The target is a DUF1499 domain-containing protein from Gammaproteobacteria; the name marks a domain family of unknown function. The sequence shown may be one domain of it. The binder is a minibinder of 77 residues, three strands followed by a helix. Every structure and outcome here is computed: the rankings reflect how good an interface is predicted to be, and no experiment stands behind them.

Target sequence: MSNSWTAVSILASTLALSACGLGSPVLRAADGKLAACPPAPHCVSSLASGEQQVAPLRYTGAAAAARERLARTIAGLPRYAVLRNEGDYLYASYTSPLMRYVDDLELVFSQSEPGRIEVRSSSRIGYYDFGANRAHVEELRAAFKPSP

Starting binder sequence: MELSDRYIFEPMLFKDDDDPDVYTLVSGLYDKKLGIYITPKEVMIDGKLDGKSIDEVAKEEIEKIKKEFEEYIKKNQ

Modelled complex:
């Protein structure tokens, strides 16, 4: 089916309003492990395999210091908000400027492998994000200074 | 996703809740300099994939939408 700017625009505005602010985050369980990605292609994780797999982040030095540097990095990126920053865990949201889609970015500092940060980035709604969640992780990797 | 330092492209593909053959592709463009939204496009993909996966069809449709946004950007620079 072909598209048209004028007709689609009216329908998309209505859809955007109904989608804005919907959905609840699926966050890590009480055992501290990142949740598995659902089978939908709007989630990437360093613990996943295949097309949902993304590399973990790396750091040197003390884990708590690295967590604080990473939190500052996230807070300095546009449209991100740090929502939790404690223990081995950072949680941030990204909110898109037009459609207000919310993506949840979680980072867990590995206790068993110092220097490794497990990461998960997932959309709350929709089926396919066209690589947005992978792009969030790579944007963070590019901005994060892994060493003190 | 950013198309340039000025424009953000926001595609998302939705599955229809009732019909497994129907998807809706929604995409908008945000102009960071002017702080305004270019009216989003919505495209319904209705089951006839002609041997392609939904991922392939959606990528093809998004490329068409990207080209239309690029023409819009070019006309308004």
């Amino acid at each position: 089916m072909s598209n048209s700017w004028t007709a689609v625009s009216i329908l998309a505005s209505t859809l955007a309003l109904s989608a804005c602010g919907l959905g609840s985050p699926v966050l890590r369980a009480a055992d501290g492990k990142l949740a598995a990605c659902p089978p939908a292609p709007h989630c990437v994780s360093s613990l996943a395999s295949g097309e949902q797999q993304v590399a973990p982040l790396r750091y040197t030095g003390a884990a708590a210091a690295a967590r604080e540097r990473l939190a500052r990095t996230i807070a300095g990126l546009p449209r991100y908000a740090v929502l939790r920053n404690e223990g081995d865990y950072l949680y941030a949201s990204y909110t898109s400027p037009l459609m207000r889609y919310v993506d949840d970015l979680e980072l867990v500092f590995s206790q068993s492998e110092p220097g490794r940060i497990e990461v998960r980035s997932s959309s709350r709604i929709g089926y396919y994000d066209f690589g947005a969640n992978r792009a969030h992780v790579e944007e963070l990797r590019a901005a994060f200074k892994p060493s003190p | 996703m950013e198309l340039s330092d000025r424009y953000i492209f926001e595609p998302m593909l939705f599955k229809d809740d009732d019909d497994p053959d129907v998807y809706t592709l929604v995409s908008g463009l945000y102009d960071k300099k002017l702080g305004i939204y270019i009216t989003p496009k919505e495209v319904m993909i209705d089951g006839k994939l002609d041997g392609k996966s939904i991922d392939e069809v959606a990528k093809e449709e998004i490329e068409k939408i990207k080209k239309e946004f690029e023409e819009y950007i070019k006309k308004n620079q």

The site on the target has two main parts. One is a strand and loop stretch running from Ser96 through Pro97, Leu98 and Met99 to Tyr101. The other is the loop from Ile125 to Phe130, rich in aromatic residues. In the starting model, the binder's first strand lies across both: its Glu10 side chain hydrogen-bonds to Ser96 and to the backbone of Leu98 and Met99, while the backbone of its Leu13 pairs with Tyr127 and Tyr128. The binder's helix covers Phe130. Each design below is compared with the current lead, which at first is this starting binder.

Does a design with Val26 to Glu, in strand 2, and Phe69 to Tyr, in the helix, bind the target more firmly than the current lead does?

Result: No, less firmly, by prediction; the starting binder remains the lead. Val26 sits close to the target's Met99 and Tyr101 without firm contact. Glu26 gains a salt bridge with Arg100, but the pose shifts and Glu10 swaps its hydrogen bonds to the Leu98 and Met99 backbone for one to Tyr94. The new charge pair apparently doesn't repay that loss. Residue 69 has no steady contact either way.

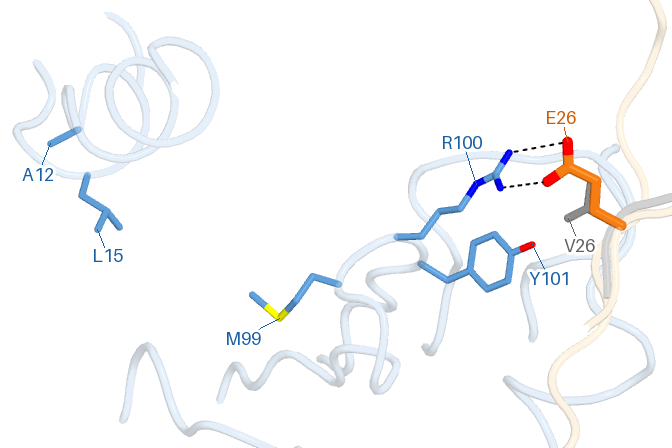
Val26 to Glu, with the old side chain gray, the new one orange, and target residues including Met99, Arg100 and Tyr101 blue. The close-ups each come from a single predicted structure, whose polar contacts are dashed; a bond that most other predictions lack is treated as absent in the text.

Does the substitution Asp55 to Glu, in the helix, damage predicted binding to the target?

Result: It doesn't; binding is predicted to improve, and this design becomes the current lead. Asp55 has no steady contact with the target. Glu55 packs against Pro41 and Tyr128 and hydrogen-bonds to Tyr127. The likely reason is reach: glutamate carries the same charge on a longer side chain. As the only substitution, it earns the credit.

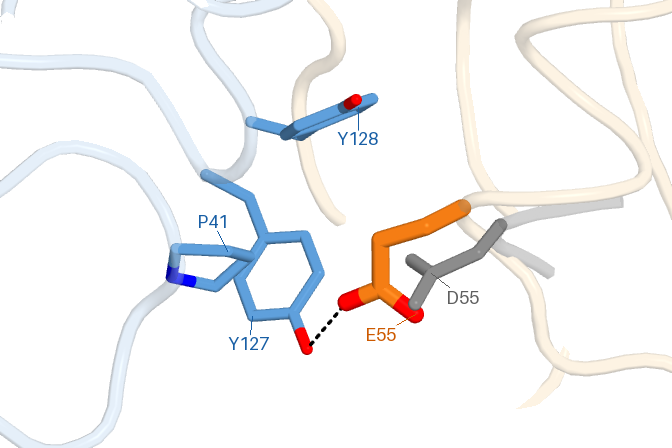
Asp55 to Glu, beside the target's Pro41, Tyr127 and Tyr128.

Tighter or looser predicted binding after Pro40 to Gly, in strand 3?

Result: Looser, so the lead with Glu55 stays. Neither Pro40 nor Gly40 holds a steady contact with the target here. The one recorded loss is elsewhere, a salt bridge between the binder's Glu2 and the target's Arg79. That may contribute, but the contacts don't really explain the result.

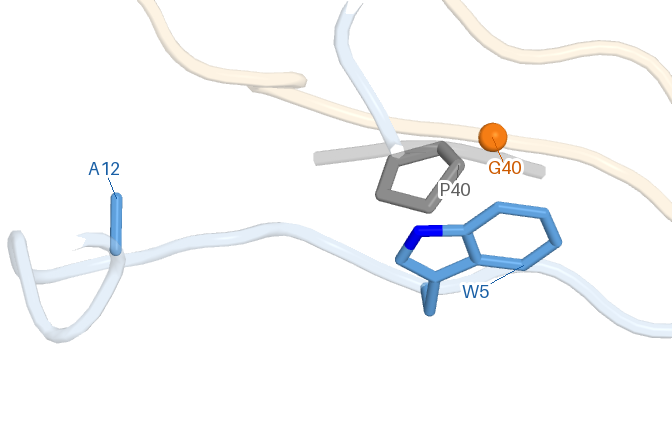
Pro40 to Gly, with the target's Trp5 and Ala12.

Is a design with Ile8 to Lys, in strand 1, and Tyr37 to Leu, in strand 3, expected to have a higher affinity for the target?

Result: No; a large decrease is expected, and the lead is unchanged. Ile8 packs on Pro97, whereas Lys8 hydrogen-bonds to Tyr94 instead. Leu37 keeps Leu98 but loses Met99. Glu10 also lets go of Pro97 and the Leu98 backbone, and the Glu2 salt bridge disappears. A charged lysine is probably a poor replacement for a greasy side chain against Pro97, though this design can't separate the two substitutions.

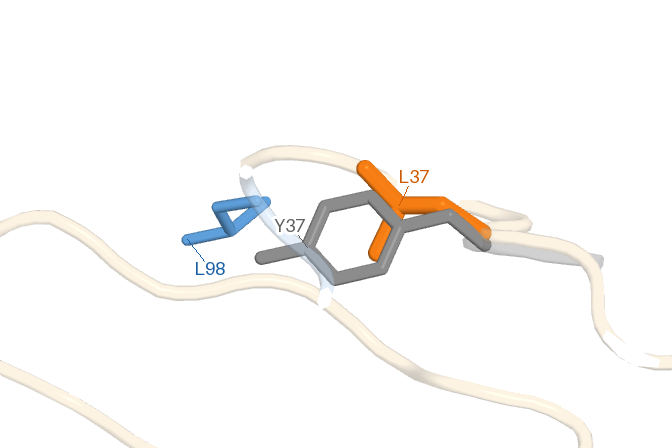
Tyr37 to Leu near the target's Leu98, with the old binder laid onto the new pose.

Do Tyr23 to Arg, in strand 2, and Glu55 to Pro, in the helix, leave the target bound more firmly than the current lead does?

Result: No, far less firmly, by prediction; the lead holds. Before the change, Tyr23 packs on Tyr127, and Glu55 touches Pro41 and Tyr128 and hydrogen-bonds to Tyr127. Afterwards the model gives no placement reliable enough to read contacts from. Proline can't supply glutamate's charged group, which may be part of the problem, but the blame remains shared.

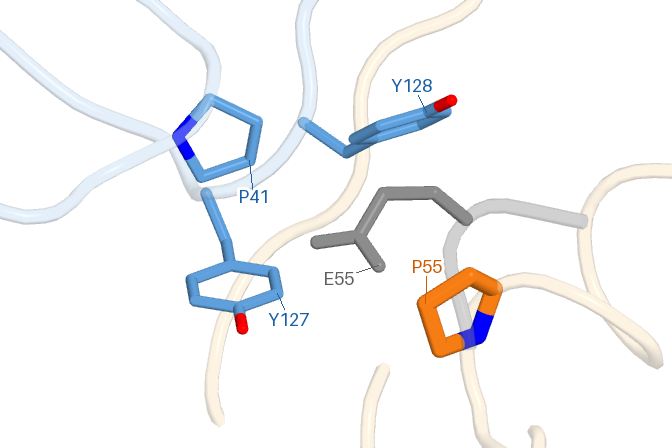
Glu55 to Pro, with the target's Pro41, Tyr127 and Tyr128.

Do Glu2 to Asp, in the loop at the start of the binder, and Tyr37 to Leu, in strand 3, damage predicted binding?

Result: They don't; binding is predicted to be stable, and the lead stays as it is. Asp2 loses the salt bridge to Arg79, perhaps because its side chain is shorter. Leu37 again keeps Leu98 and gives up Met99. Since Leu37 is tolerated here, Lys8 looks the likelier culprit in the earlier design that also carried Leu37.

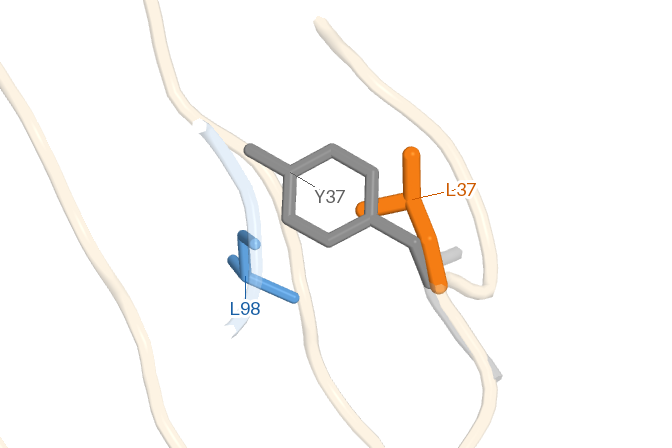
Tyr37 to Leu near the target's Leu98, with the old binder laid onto the new pose.

Tighter or looser predicted binding after Leu13 to Phe, in strand 1, and Glu55 to Asp, in the helix?

Result: Much looser; the lead is kept. In the lead, Leu13 packs on Tyr128 and Phe130 while its backbone hydrogen-bonds with Tyr127 and Tyr128. The new model is too uncertain for its contacts to be trusted. Asp55 merely restores the starting residue, so the bulkier Phe13 is the likelier source of so large a drop, though that is an inference.

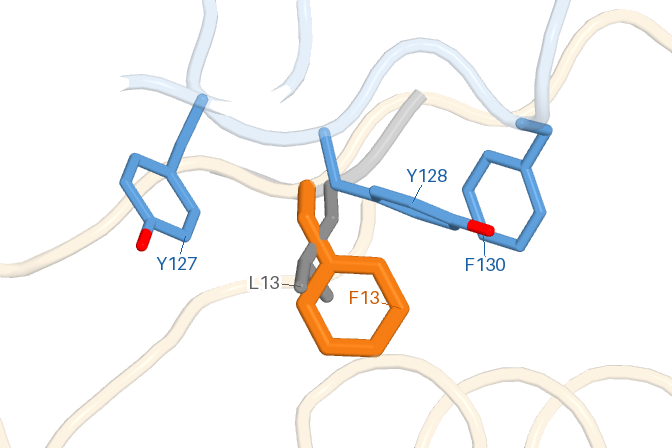
Leu13 to Phe, with the target's Tyr127, Tyr128 and Phe130.

Are Tyr37 to Phe, in strand 3, and Ile62 to Leu, in the helix, expected to increase the binder's affinity for the target?

Result: Yes, an increase is expected, and this design becomes the current lead. Phe37 still packs on Leu98 and Met99, and Leu62 still packs on Phe130. The gain comes even though the Glu2 salt bridge to Arg79 is lost. Removing a polar hydroxyl beside greasy neighbors may help, but the two substitutions share the credit.

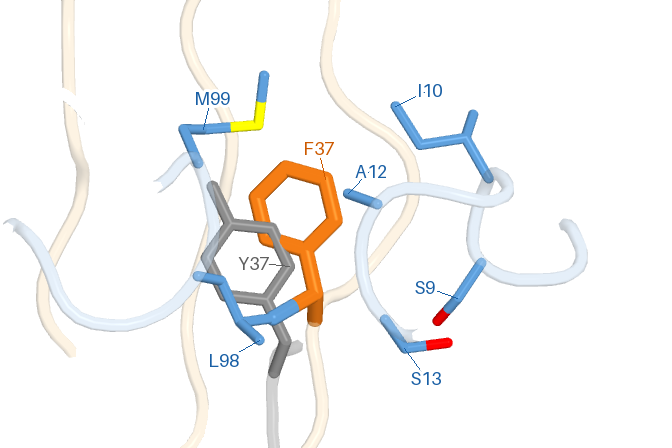
Tyr37 to Phe, with target residues including Leu98 and Met99.

Is the target bound more firmly than by the current lead after Phe14 to Ile, in strand 1, and Tyr30 to Arg, in strand 2?

Result: No, less firmly, by prediction, so the lead stands. Phe14 packs on Tyr101, Ile125 and Gly126; Ile14 only comes near Gly126 and Tyr127. Arg30 keeps Leu98 but loses Pro97, and Leu13 loses Phe130. Two aromatic side chains are gone, and the reduced packing is a plausible reason.

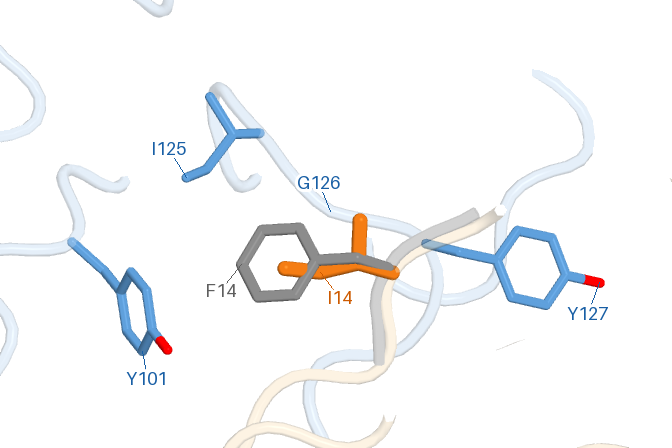
Phe14 to Ile, with the target's Tyr101, Ile125, Gly126 and Tyr127.

Do Met12 to Phe, in strand 1, and Thr39 to Tyr, in strand 3, damage predicted binding to the target?

Result: They do; binding is predicted to suffer badly, and the lead is retained. Met12 packs on Tyr101, Gly126 and Asp129. Phe12 keeps these and adds Ser123, Ile125 and Tyr128, yet the pose shifts, Glu10 loses its hydrogen bonds to the Leu98 and Met99 backbone, and Glu55 loses Pro41. The larger ring may fit only at its neighbors' expense. Residue 39 touches nothing steadily before or after.

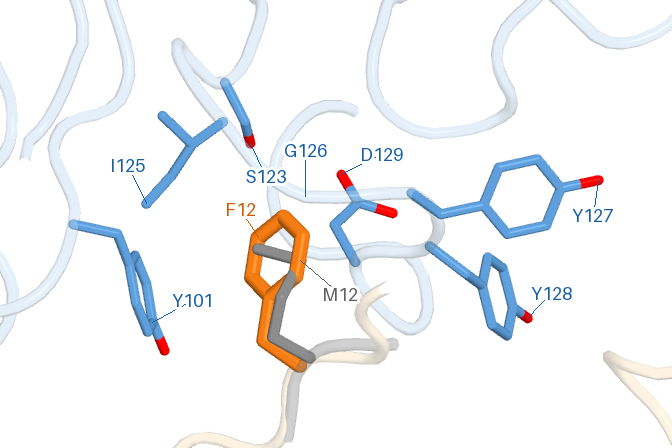
Met12 to Phe, with target residues including Tyr101, Ile125, Gly126 and Asp129.

Tighter or looser predicted binding after Thr24 to Val, in strand 2, and Pro40 to Gly, in strand 3?

Result: Neither, really; the lead doesn't change. Pro40 now packs on Ile10, while Gly40 merely approaches Ser9. Residue 24 makes no steady contact in either form, and the pose shifts. Losing the proline's packing seems to carry little net cost in this pairing.

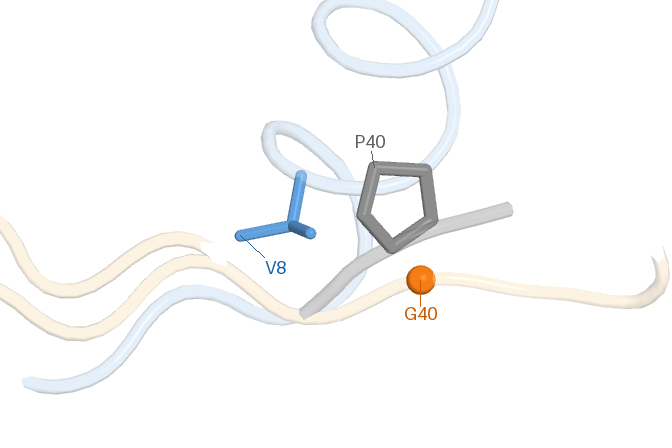
Pro40 to Gly near the target's Val8, with the old binder laid onto the new pose.

Is the binder's affinity expected to increase with Met12 to Trp, in strand 1, and Glu68 to Trp, in the helix?

Result: No; a large decrease is expected, and the lead survives. Trp12 touches more of the target than Met12 does, adding Ser123, Ile125 and Tyr128, and its side chain hydrogen-bonds to the Ile125 backbone. But the pose shifts, Phe14 loses Ile125, and residue 68 loses its packing on Trp5. As with Phe12, excess bulk is a reasonable suspect, though Trp68 may share the blame.

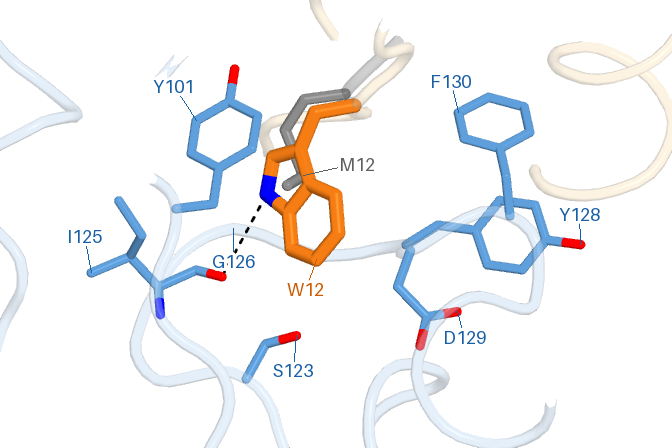
Met12 to Trp, with target residues including Tyr101, Ile125 and Asp129, and the old binder laid onto the new pose.

Does a design with Gly28 to Ala, in strand 2, and Pro40 to Gly, in strand 3, hold the target more firmly than the current lead does?

Result: Yes, more firmly, by prediction, and it takes over as the current lead. Gly28 has no steady contact; Ala28 packs its small methyl group on Met99. Gly40 gives up Ile10, and the Glu2 salt bridge to Arg79 returns. Since Pro40 to Gly brought no gain in its two earlier designs, Ala28 is the likelier help, but it was never tested alone.

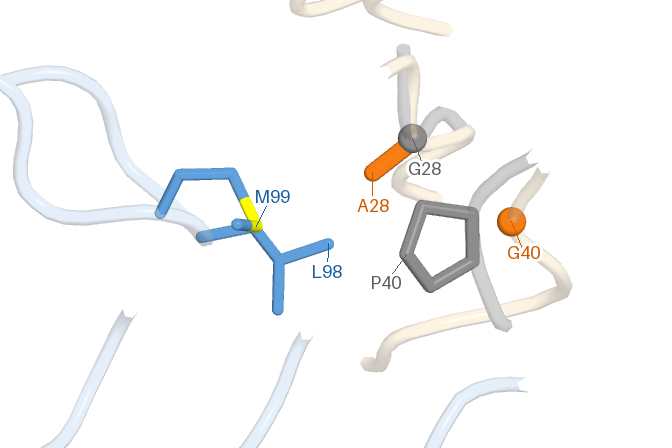
Pro40 to Gly and Gly28 to Ala near the target's Leu98 and Met99, with the old binder laid onto the new pose.

Do Thr24 to Val, in strand 2, and Tyr72 to Phe, in the helix, damage predicted binding?

Result: They do; binding is predicted to suffer, and the lead remains. Neither position has a steady contact with the target before or after. The Glu2 salt bridge to Arg79 is lost again, but its loss has also accompanied a gain, so it is a weak explanation.

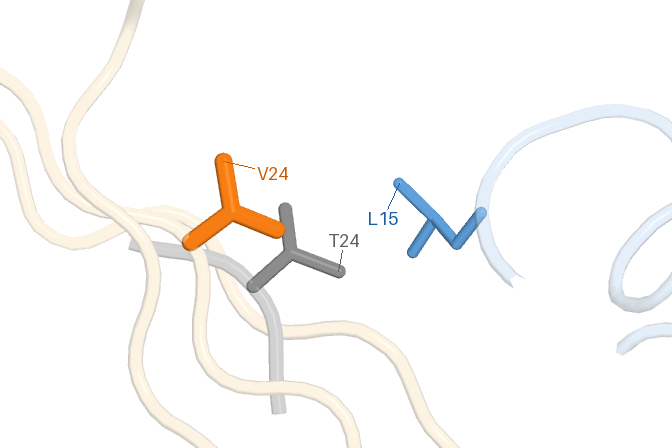
Thr24 to Val, with the target's Leu15.

Tighter or looser predicted binding after Phe9 to Ile, in strand 1, and Asp50 to Asn, in a loop?

Result: Tighter, and this design becomes the current lead. Neither position touches the target steadily in either form. The pose shifts, but the contacts don't show why the prediction improves or which substitution matters.

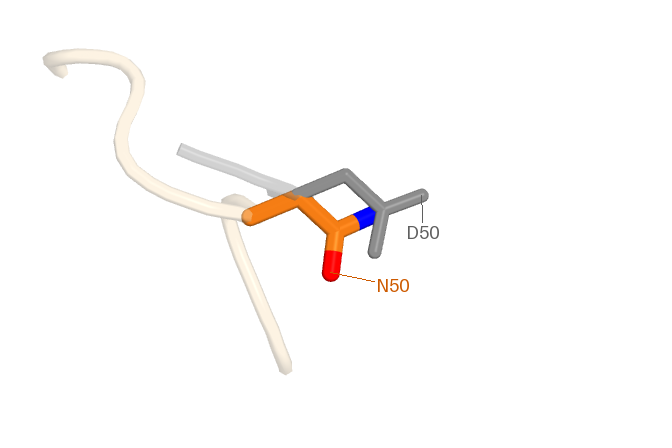
Asp50 to Asn, with no target residue close enough to be drawn.

Are Val26 to Ser, in strand 2, and Glu55 to Asp, in the helix, expected to increase the binder's affinity?

Result: No; a decrease is expected, and the lead is kept. Asp55 still packs on Pro41 and Tyr128 but loses the hydrogen bond to Tyr127, which fits its shorter reach. Ser26 stays near Tyr101 but no longer near Met99. The pose shifts, and Lys59 loses Phe130.

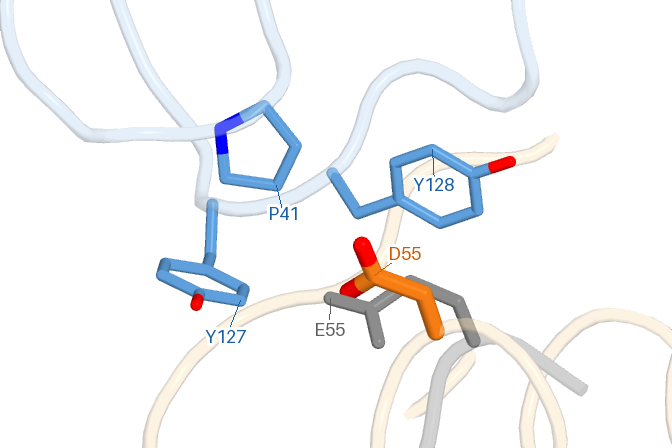
Glu55 to Asp, with the target's Pro41, Tyr127 and Tyr128.

Do Glu55 to Pro and Ala58 to Leu, both in the helix, leave the target more firmly bound than the current lead does?

Result: No, far less firmly, by prediction; the lead is unmoved. Pro55 loses every contact Glu55 makes. Leu58 keeps Phe130 and adds Tyr128, but Lys59 loses both of those residues and Met12 loses Asp129. Losing glutamate's charged, hydrogen-bonding side chain probably hurts, though Leu58 may contribute.

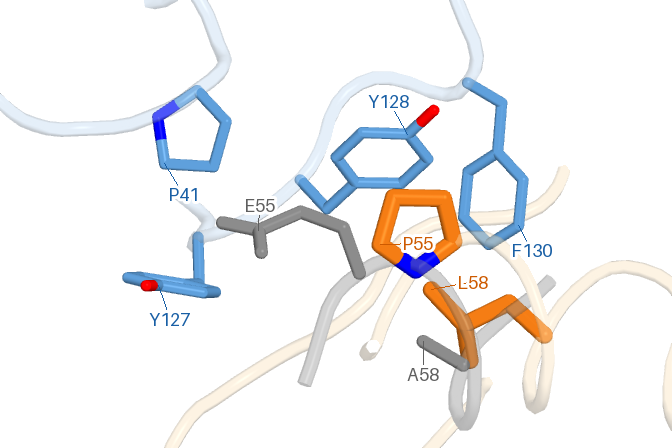
Ala58 to Leu and Glu55 to Pro, with the target's Pro41, Tyr127, Tyr128 and Phe130.

Do Tyr30 to Asn, in strand 2, and Thr39 to Val, in strand 3, damage predicted binding?

Result: They do; binding is predicted to weaken, and the lead is unchanged. Tyr30 packs on Pro97 and Leu98, while Asn30 only grazes them. The small polar side chain can't match the aromatic ring's packing. Ile54 gains Tyr127, but Glu10 no longer packs on Ser96. Residue 39 has no steady contact in either form.

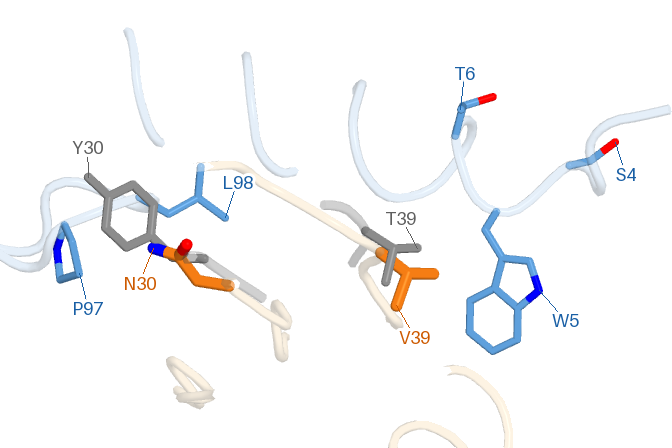
Tyr30 to Asn and Thr39 to Val, with target residues including Pro97 and Leu98.

The overall best is therefore the design that brought in Ile9 and Asn50, on top of Glu55, Phe37, Leu62, Ala28 and Gly40. It is predicted to be far better than the starting binder.

Final binder sequence: MELSDRYIIEPMLFKDDDDPDVYTLVSALYDKKLGIFITGKEVMIDGKLNGKSIEEVAKEELEKIKKEFEEYIKKNQ

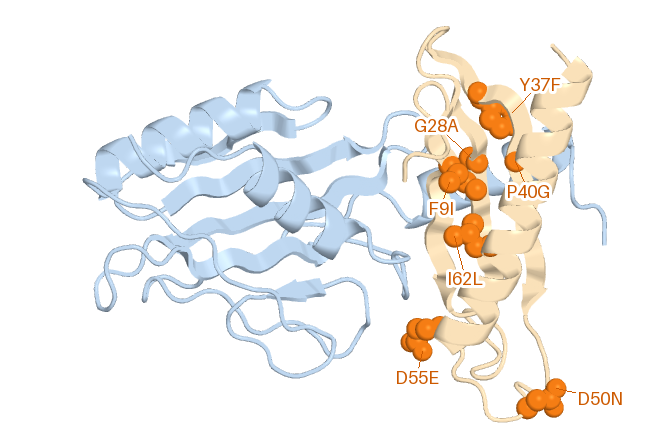
The whole final complex, target pale blue and binder pale orange, with side chains that differ from the start as orange spheres.

What does this target want from a binder? The predictions favor a first strand that keeps Glu10 on Ser96 and the Leu98 and Met99 backbone, Leu13 on Tyr128 and Phe130, and Phe14 on Tyr101 and Ile125. Position 12 favors the slim, flexible Met: both larger aromatics rank far worse there despite touching more of the target, though each came with a second substitution.

Around Pro97 and Leu98, the predictions favor greasy or aromatic side chains: Ile8, Tyr30 and Phe37. Lys8, Arg30 and Asn30 all appear in weaker designs, always with a partner. Position 37 is more forgiving, since Leu37 also appears in a design that holds even. Small Ala28 suits Met99, and Val26 is best left alone, as neither Glu nor Ser helps there.

On the helix, Glu55 is the clearest lesson, because it improved the prediction by itself. Asp is shorter and Pro lacks the charge, and every later design carrying either one ranks lower. Ala58 and Leu62 cover Phe130.

Avoid judging a substitution by its new contacts alone: added bulk or a new salt bridge can come with losses elsewhere. The Glu2 to Arg79 salt bridge comes and goes without tracking the ranking, so it looks optional. The benefits of Ile9, Asn50 and Gly40 remain unexplained by contacts.